The target is Fic, the filamentation induced by cAMP protein from Desulfitobacteriaceae.

Target sequence: MSKIRSILDQQYPHFDHEKYPTVYEKAAMLWYFLTKNHCFVDGNKRVGFYAASILLKINGYSDNVDDDEAYAKAIQISCSQLTGKALDTYILELSHWLKERFPK

Starting binder sequence: MDWEELIKDIKEAKDPLIVAKLFVYLLEEAIKYNPSKISKEFQEELKNLLEKMKELVKELEEKQ

Every structure and binding outcome here is a model's prediction, not a measurement.

What should we expect of L26H+E28Q relative to its parent, the starting design? Binding is likely to be severely impaired. In the binder's second helix, L26 rests against target A51 and I54, while E28 has no lasting partner. Histidine may suit that greasy patch poorly, but the design yields no reliable pose in which to check. The parent stays.

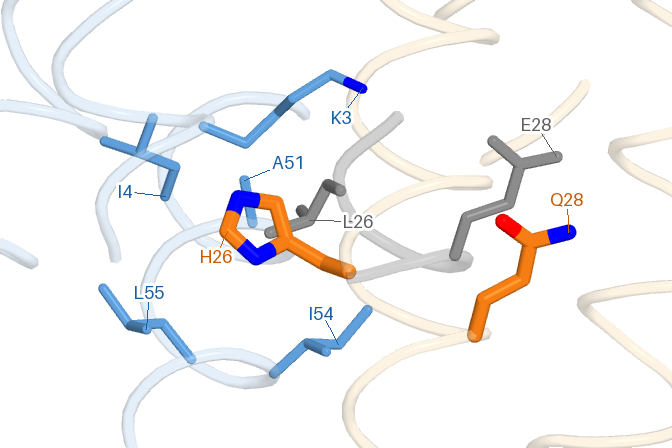
L26H+E28Q near target A51, I54 and L55, with old side chains gray, new ones orange and target residues blue. The close-ups each come from a single predicted structure, whose polar contacts are dashed; some don't hold up in repeat predictions, and the text doesn't count them.

In which direction does L6I+A13V+A30G push binding? Upward, by prediction. Binder loop residue 13 trades target N44 for V47, a plausible hydrophobic match for valine. In the first helix, I6 keeps target Y50 but gives up V47, and in the second, G30 only grazes target I58. Binder D9 also gains a salt bridge to target R46 and a hydrogen bond to Y50. The credit cannot be divided, and all three swaps enter the new parent.

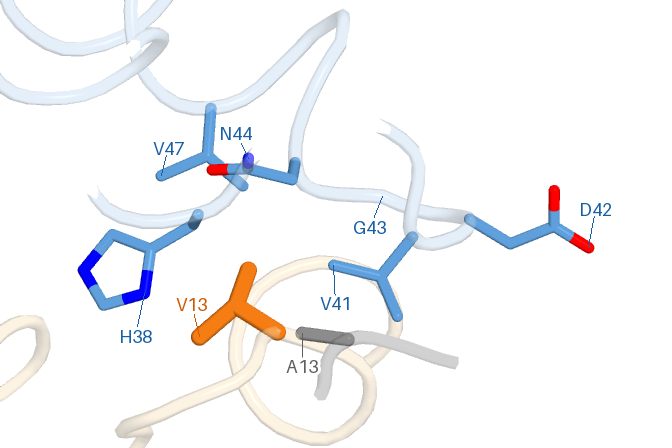
A13V with target G43, N44 and V47.

Is L22M+L26E+K37T+I38L a good idea or a bad one? Neither, really, as predicted binding holds steady. In the second helix, M22 keeps target L34 and exchanges L8 and Y12 for Q11. E26 lies against target I7, A51 and I54 and hydrogen-bonds to the backbone of L55, which may offset the cost of a charge among hydrophobic groups. T37 loses target N59, while L38 in the following loop retains I58. We keep the parent.

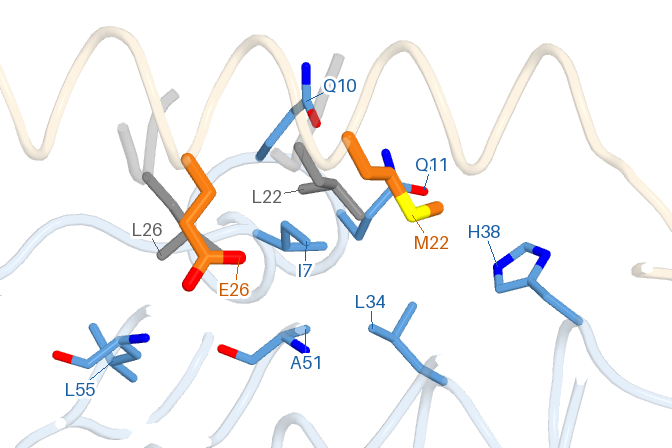
L26E and L22M with target I7, Q11, L34, A51 and L55.

How does L27M+I38M fare against the target? It is predicted to fare better. M27, in the second helix, brushes target I54 just as leucine did, and M38 still sits against target I58. Flexible methionine might fit more comfortably, but the contacts offer no clear explanation, and binder M1 even loses target I54. Both swaps carry forward.

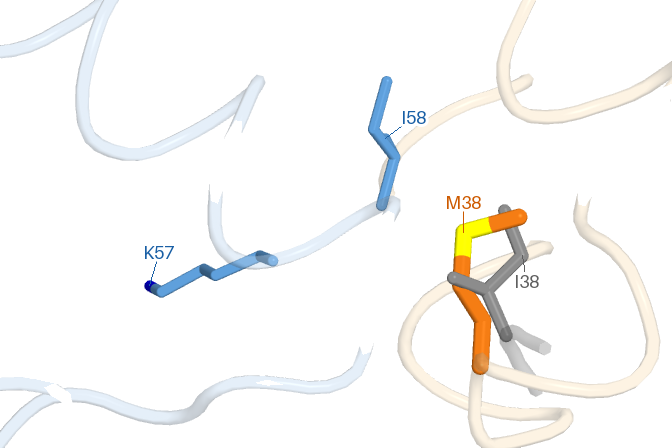
I38M beside target K57 and I58.

What is the expected outcome of W3I+K52R? Binding is likely comparable to the parent's. Neither position, in the binder's first and third helices respectively, holds a steady target contact before or after, which may be why so little changes. Elsewhere, binder L46 reaches target I58 while binder N34 loses its hydrogen bond to that residue's backbone. The parent stands.

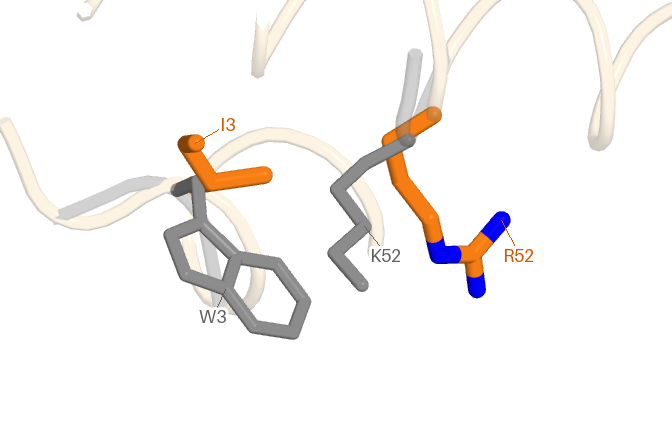
W3I+K52R, with no target residue close enough to draw.

Which way does E5H+E12H+M38F move binding? Sharply downward, the prediction says. In the first helix, H5 loses the salt bridge that glutamate made with target R46, and residue 12 shifts its light touch from target G43 and N44 to V41 and D42. F38 still meets target I58, though a rigid ring may fit less well than methionine. We cannot single out a cause, and none of these swaps is kept.

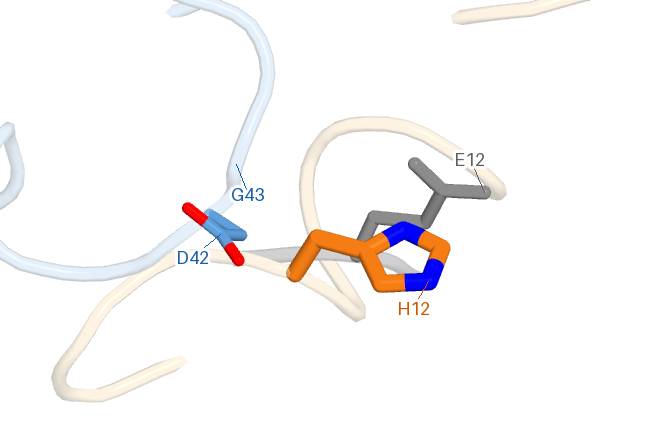
E12H near target D42 and G43.

And D9W+I10E+V13F+V19I, good idea or bad? Predicted binding drops steeply. In the parent, binder D9 hydrogen-bonds to target N44 and Y50 and pairs with R46, binder I10 and V13 cover target V47, and binder V19 skims it. The swaps remove those polar bonds, charge a hydrophobic position and add considerable bulk. That could well spoil the fit, although no dependable pose emerges to show it. The parent remains.

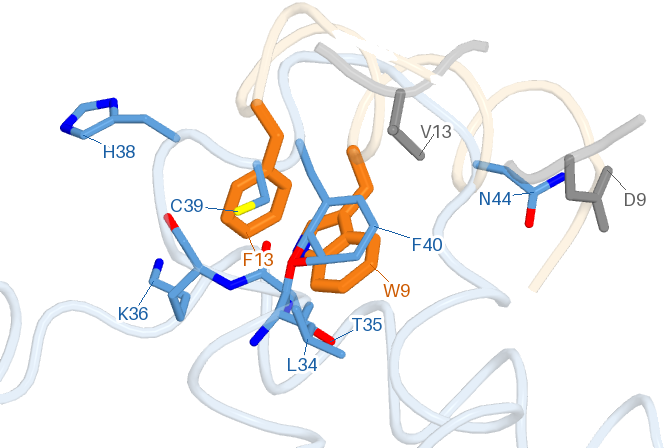
D9W and V13F laid onto the parent's pose, with target H38, C39, F40 and N44.

How does E5D+D15N+G30E compare with the parent? It fares far worse in the prediction. The shorter D5 no longer pairs with target R46, and loop residue 15 loses its backbone hydrogen bond with target C39. Where glycine hardly reached target I58, E30 now presses against Y12, L55 and I58 and hydrogen-bonds to Y12 and N59. Yet the binder shifts, and its I10 leaves target V47, so those new contacts may come at the expense of the overall fit. We stay with the parent.

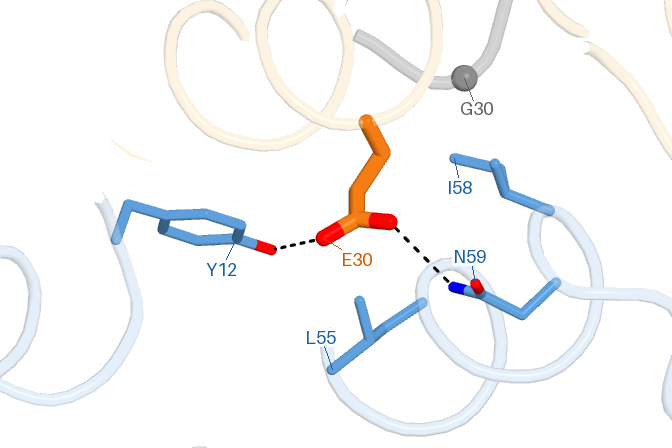
G30E among target Y12, L55, I58 and N59.

What do we expect from I6F+K14M+F23L+N34Q? Binding is likely impaired. F6 extends beyond target Y50 to V47 and I54, but in the second helix L23 keeps only A51, where phenylalanine also covered V47, Y50 and I54. Loop residue 14 loses its backbone hydrogen bond with target C39, Q34 loses the one asparagine made to target I58's backbone, and binder D9 lets go of Y50. The larger ring at position 6 apparently cannot repay these losses, so the parent stays.

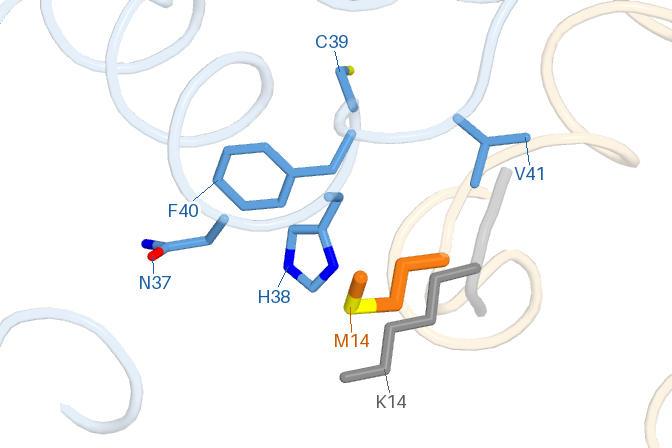
K14M beside target H38, C39, F40 and V41.

Where does E5Q+K11R+I18E+L22M send binding? Upward, according to the model. Q5 gives up the salt bridge with target R46 and just brushes Y50, so that bridge appears dispensable. Residue 11 touches nothing steadily either way. In the second helix, E18 now meets target M1, and M22 keeps L34 while trading I4 for L8. Binder Y25 and L26 also reach L8, and Y25 hydrogen-bonds to target D9. This closer fit to the target's first helix may explain the gain, and all four swaps join the parent.

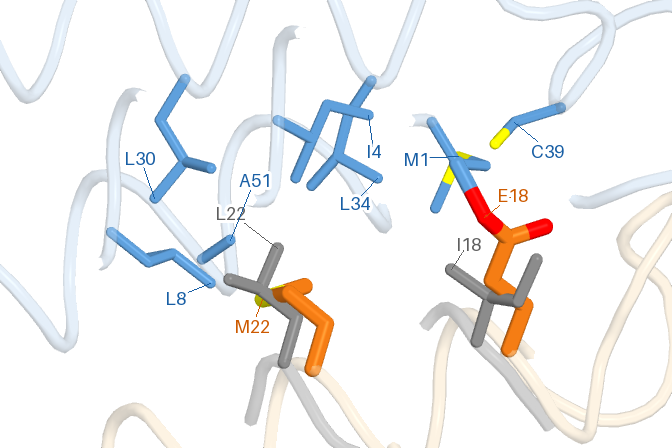
L22M and I18E with target M1, I4, L8 and L34.

Would I6T+E18F+L46I be a good idea or a bad one? Binding is predicted to drop. T6 still touches target Y50, but F18 leaves target M1 for Q11 and H38, and in the third helix, I46 only grazes the target I58 that leucine rested against. Binder M22 and Y25 lose target L8, and the hydrogen bond to target D9 disappears, plausibly weakening that side of the interface. The parent is unchanged.

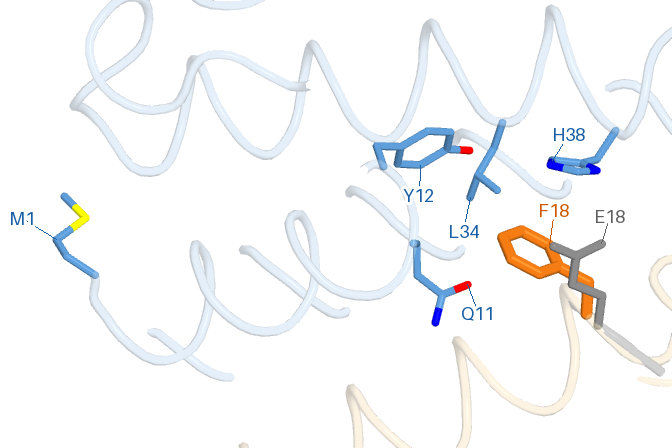
E18F with target M1, Q11 and H38.

How does D9A+E12A+V13N+L46A fare? Worse, by prediction. Binder A9 remains near target N44 and Y50 but cannot make aspartate's hydrogen bonds, while A12 keeps the same faint contacts as glutamate. N13 leaves target V47 for F40, binder I10 loses V47 too, and A46 falls short of target I58. Binder N34 also loses its hydrogen bonds. Polar anchoring and hydrophobic cover thus seem to suffer together, and we keep the parent.

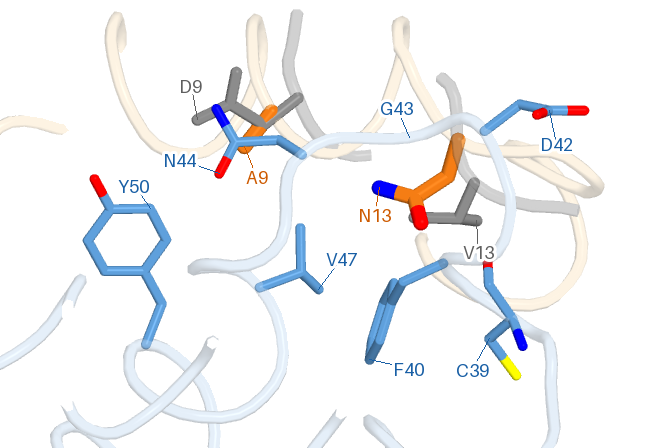
V13N and D9A with target F40, N44, V47 and Y50.

What is the outlook for E18F+L26I? Binding is likely weaker than the parent's. F18 turns from target M1 to Q11. Binder L26 spanned target L8, A51, I54, L55 and I58, whereas isoleucine, branched nearer the backbone, meets only I4. Binder M22 and Y25 lose their hold on target L8 and D9, as in the earlier design containing E18F, so the phenylalanine may share the blame. Neither swap is retained.

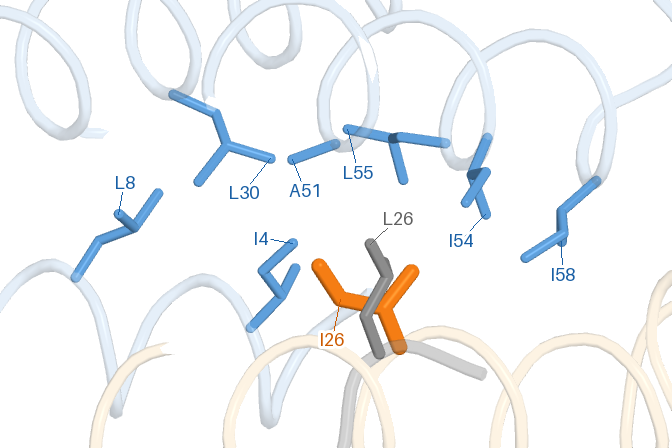
L26I with target I4, L8, A51, I54, L55 and I58.

In which direction does I6Y+E12Y+V13T+F42Q take binding? Far downward, in the model. The parent sets I6 against target Y50, E12 lightly against the D42 to N44 loop, V13 against V47, and third-helix F42 against K57 and I58. Bulkier residues at 6 and 12 and polar ones at 13 and 42 could disturb both ends of the interface, but without a trustworthy pose this is conjecture. The parent stays.

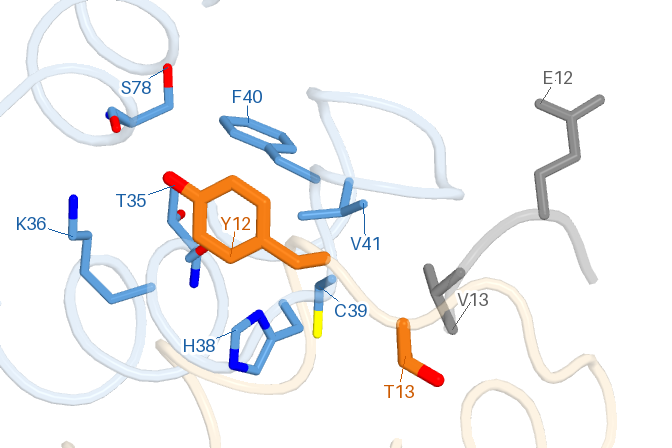
V13T and E12Y laid onto the parent's pose, with target H38, C39, F40 and V41.

What about I6L+V13E+Y25F, good idea or bad? Expected affinity falls. L6 keeps target Y50, but charged E13 abandons V47 for H38. F25 lacks the hydroxyl that can bond to target D9, and it moves from L8 to I7. The binder shifts, with its own D9 losing target Y50 and its E18 losing target M1. Valine at 13 and tyrosine at 25 may both help seat it, and the parent keeps them.

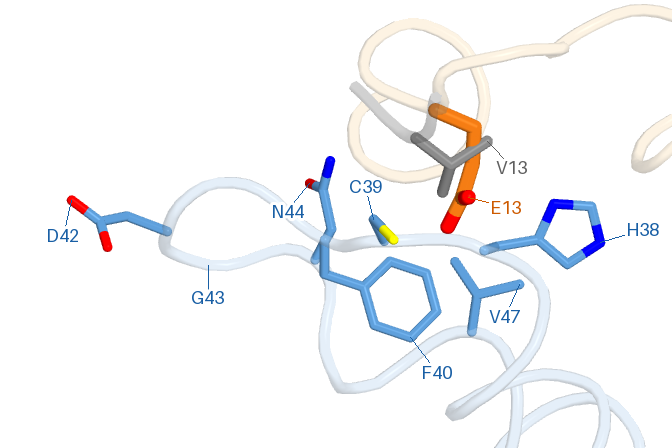
V13E with target H38, F40 and V47.

How does D9V+E12T+F42D measure up to the parent? It is predicted to fare far worse. Binder V9 touches target Y50 but makes none of aspartate's hydrogen bonds, and T12 remains a glancing contact. D42 in the binder forms a salt bridge with target K57 but gives up phenylalanine's contact with I58, while binder I10 and V13 both lose target V47. A charge pair is apparently poor compensation for these losses. The parent stands.

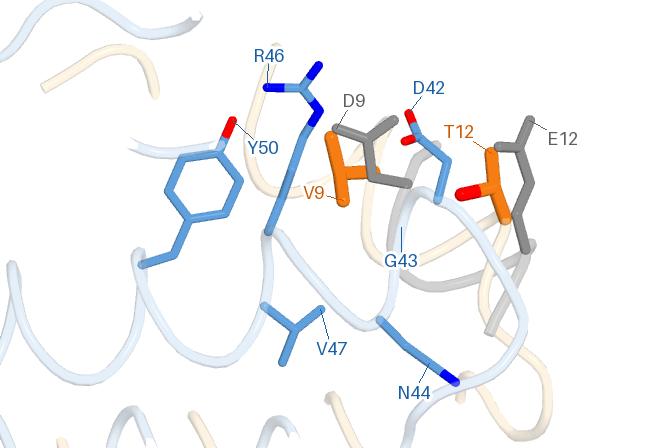
D9V and E12T with target G43, N44, R46, V47 and Y50.

The best design overall, predicted to bind far better than the start and with a confidently modelled interface, carries E5Q+L6I+K11R+A13V+I18E+L22M+L27M+A30G+I38M.

Its sequence is: MDWEQIIKDIREVKDPLEVAKMFVYLMEEGIKYNPSKMSKEFQEELKNLLEKMKELVKELEEKQ

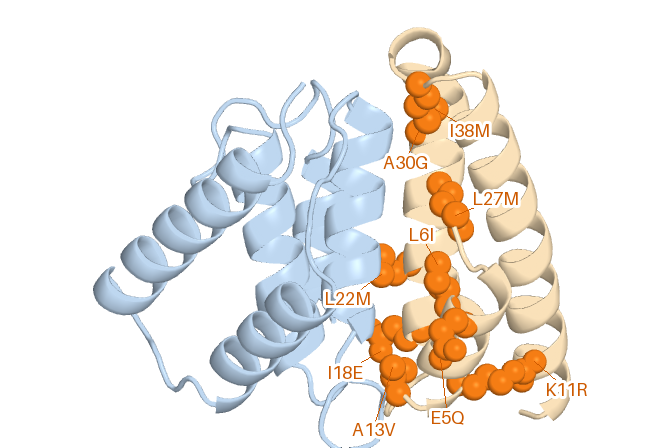
The final complex, with the target pale blue, the binder pale orange and side chains that differ from the start as orange spheres.

So what does this target want? The predictions favor hydrophobic cover along the target helix running from V47 to I58. Binder I10 and V13 meet V47, I6 meets Y50, and aromatic F23 spans V47 to I54. Binder L26 and M22 extend that cover to target L8, while M38, F42 and L46 gather around I58. They also favor well-placed polar groups: binder D9 for target N44 and Y50, binder Y25 for target D9, and binder N34 for target N59 and the I58 backbone.

Since swaps always came in groups, the cautions are tentative. The predictions argue against bulky or polar replacements for binder V13, losing the aspartate at 9, phenylalanine at 18, glutamate at 30, and stripping hydrophobic bulk from 23, 42 or 46. They favor preserving the overall fit above adding any single salt bridge or hydrogen bond.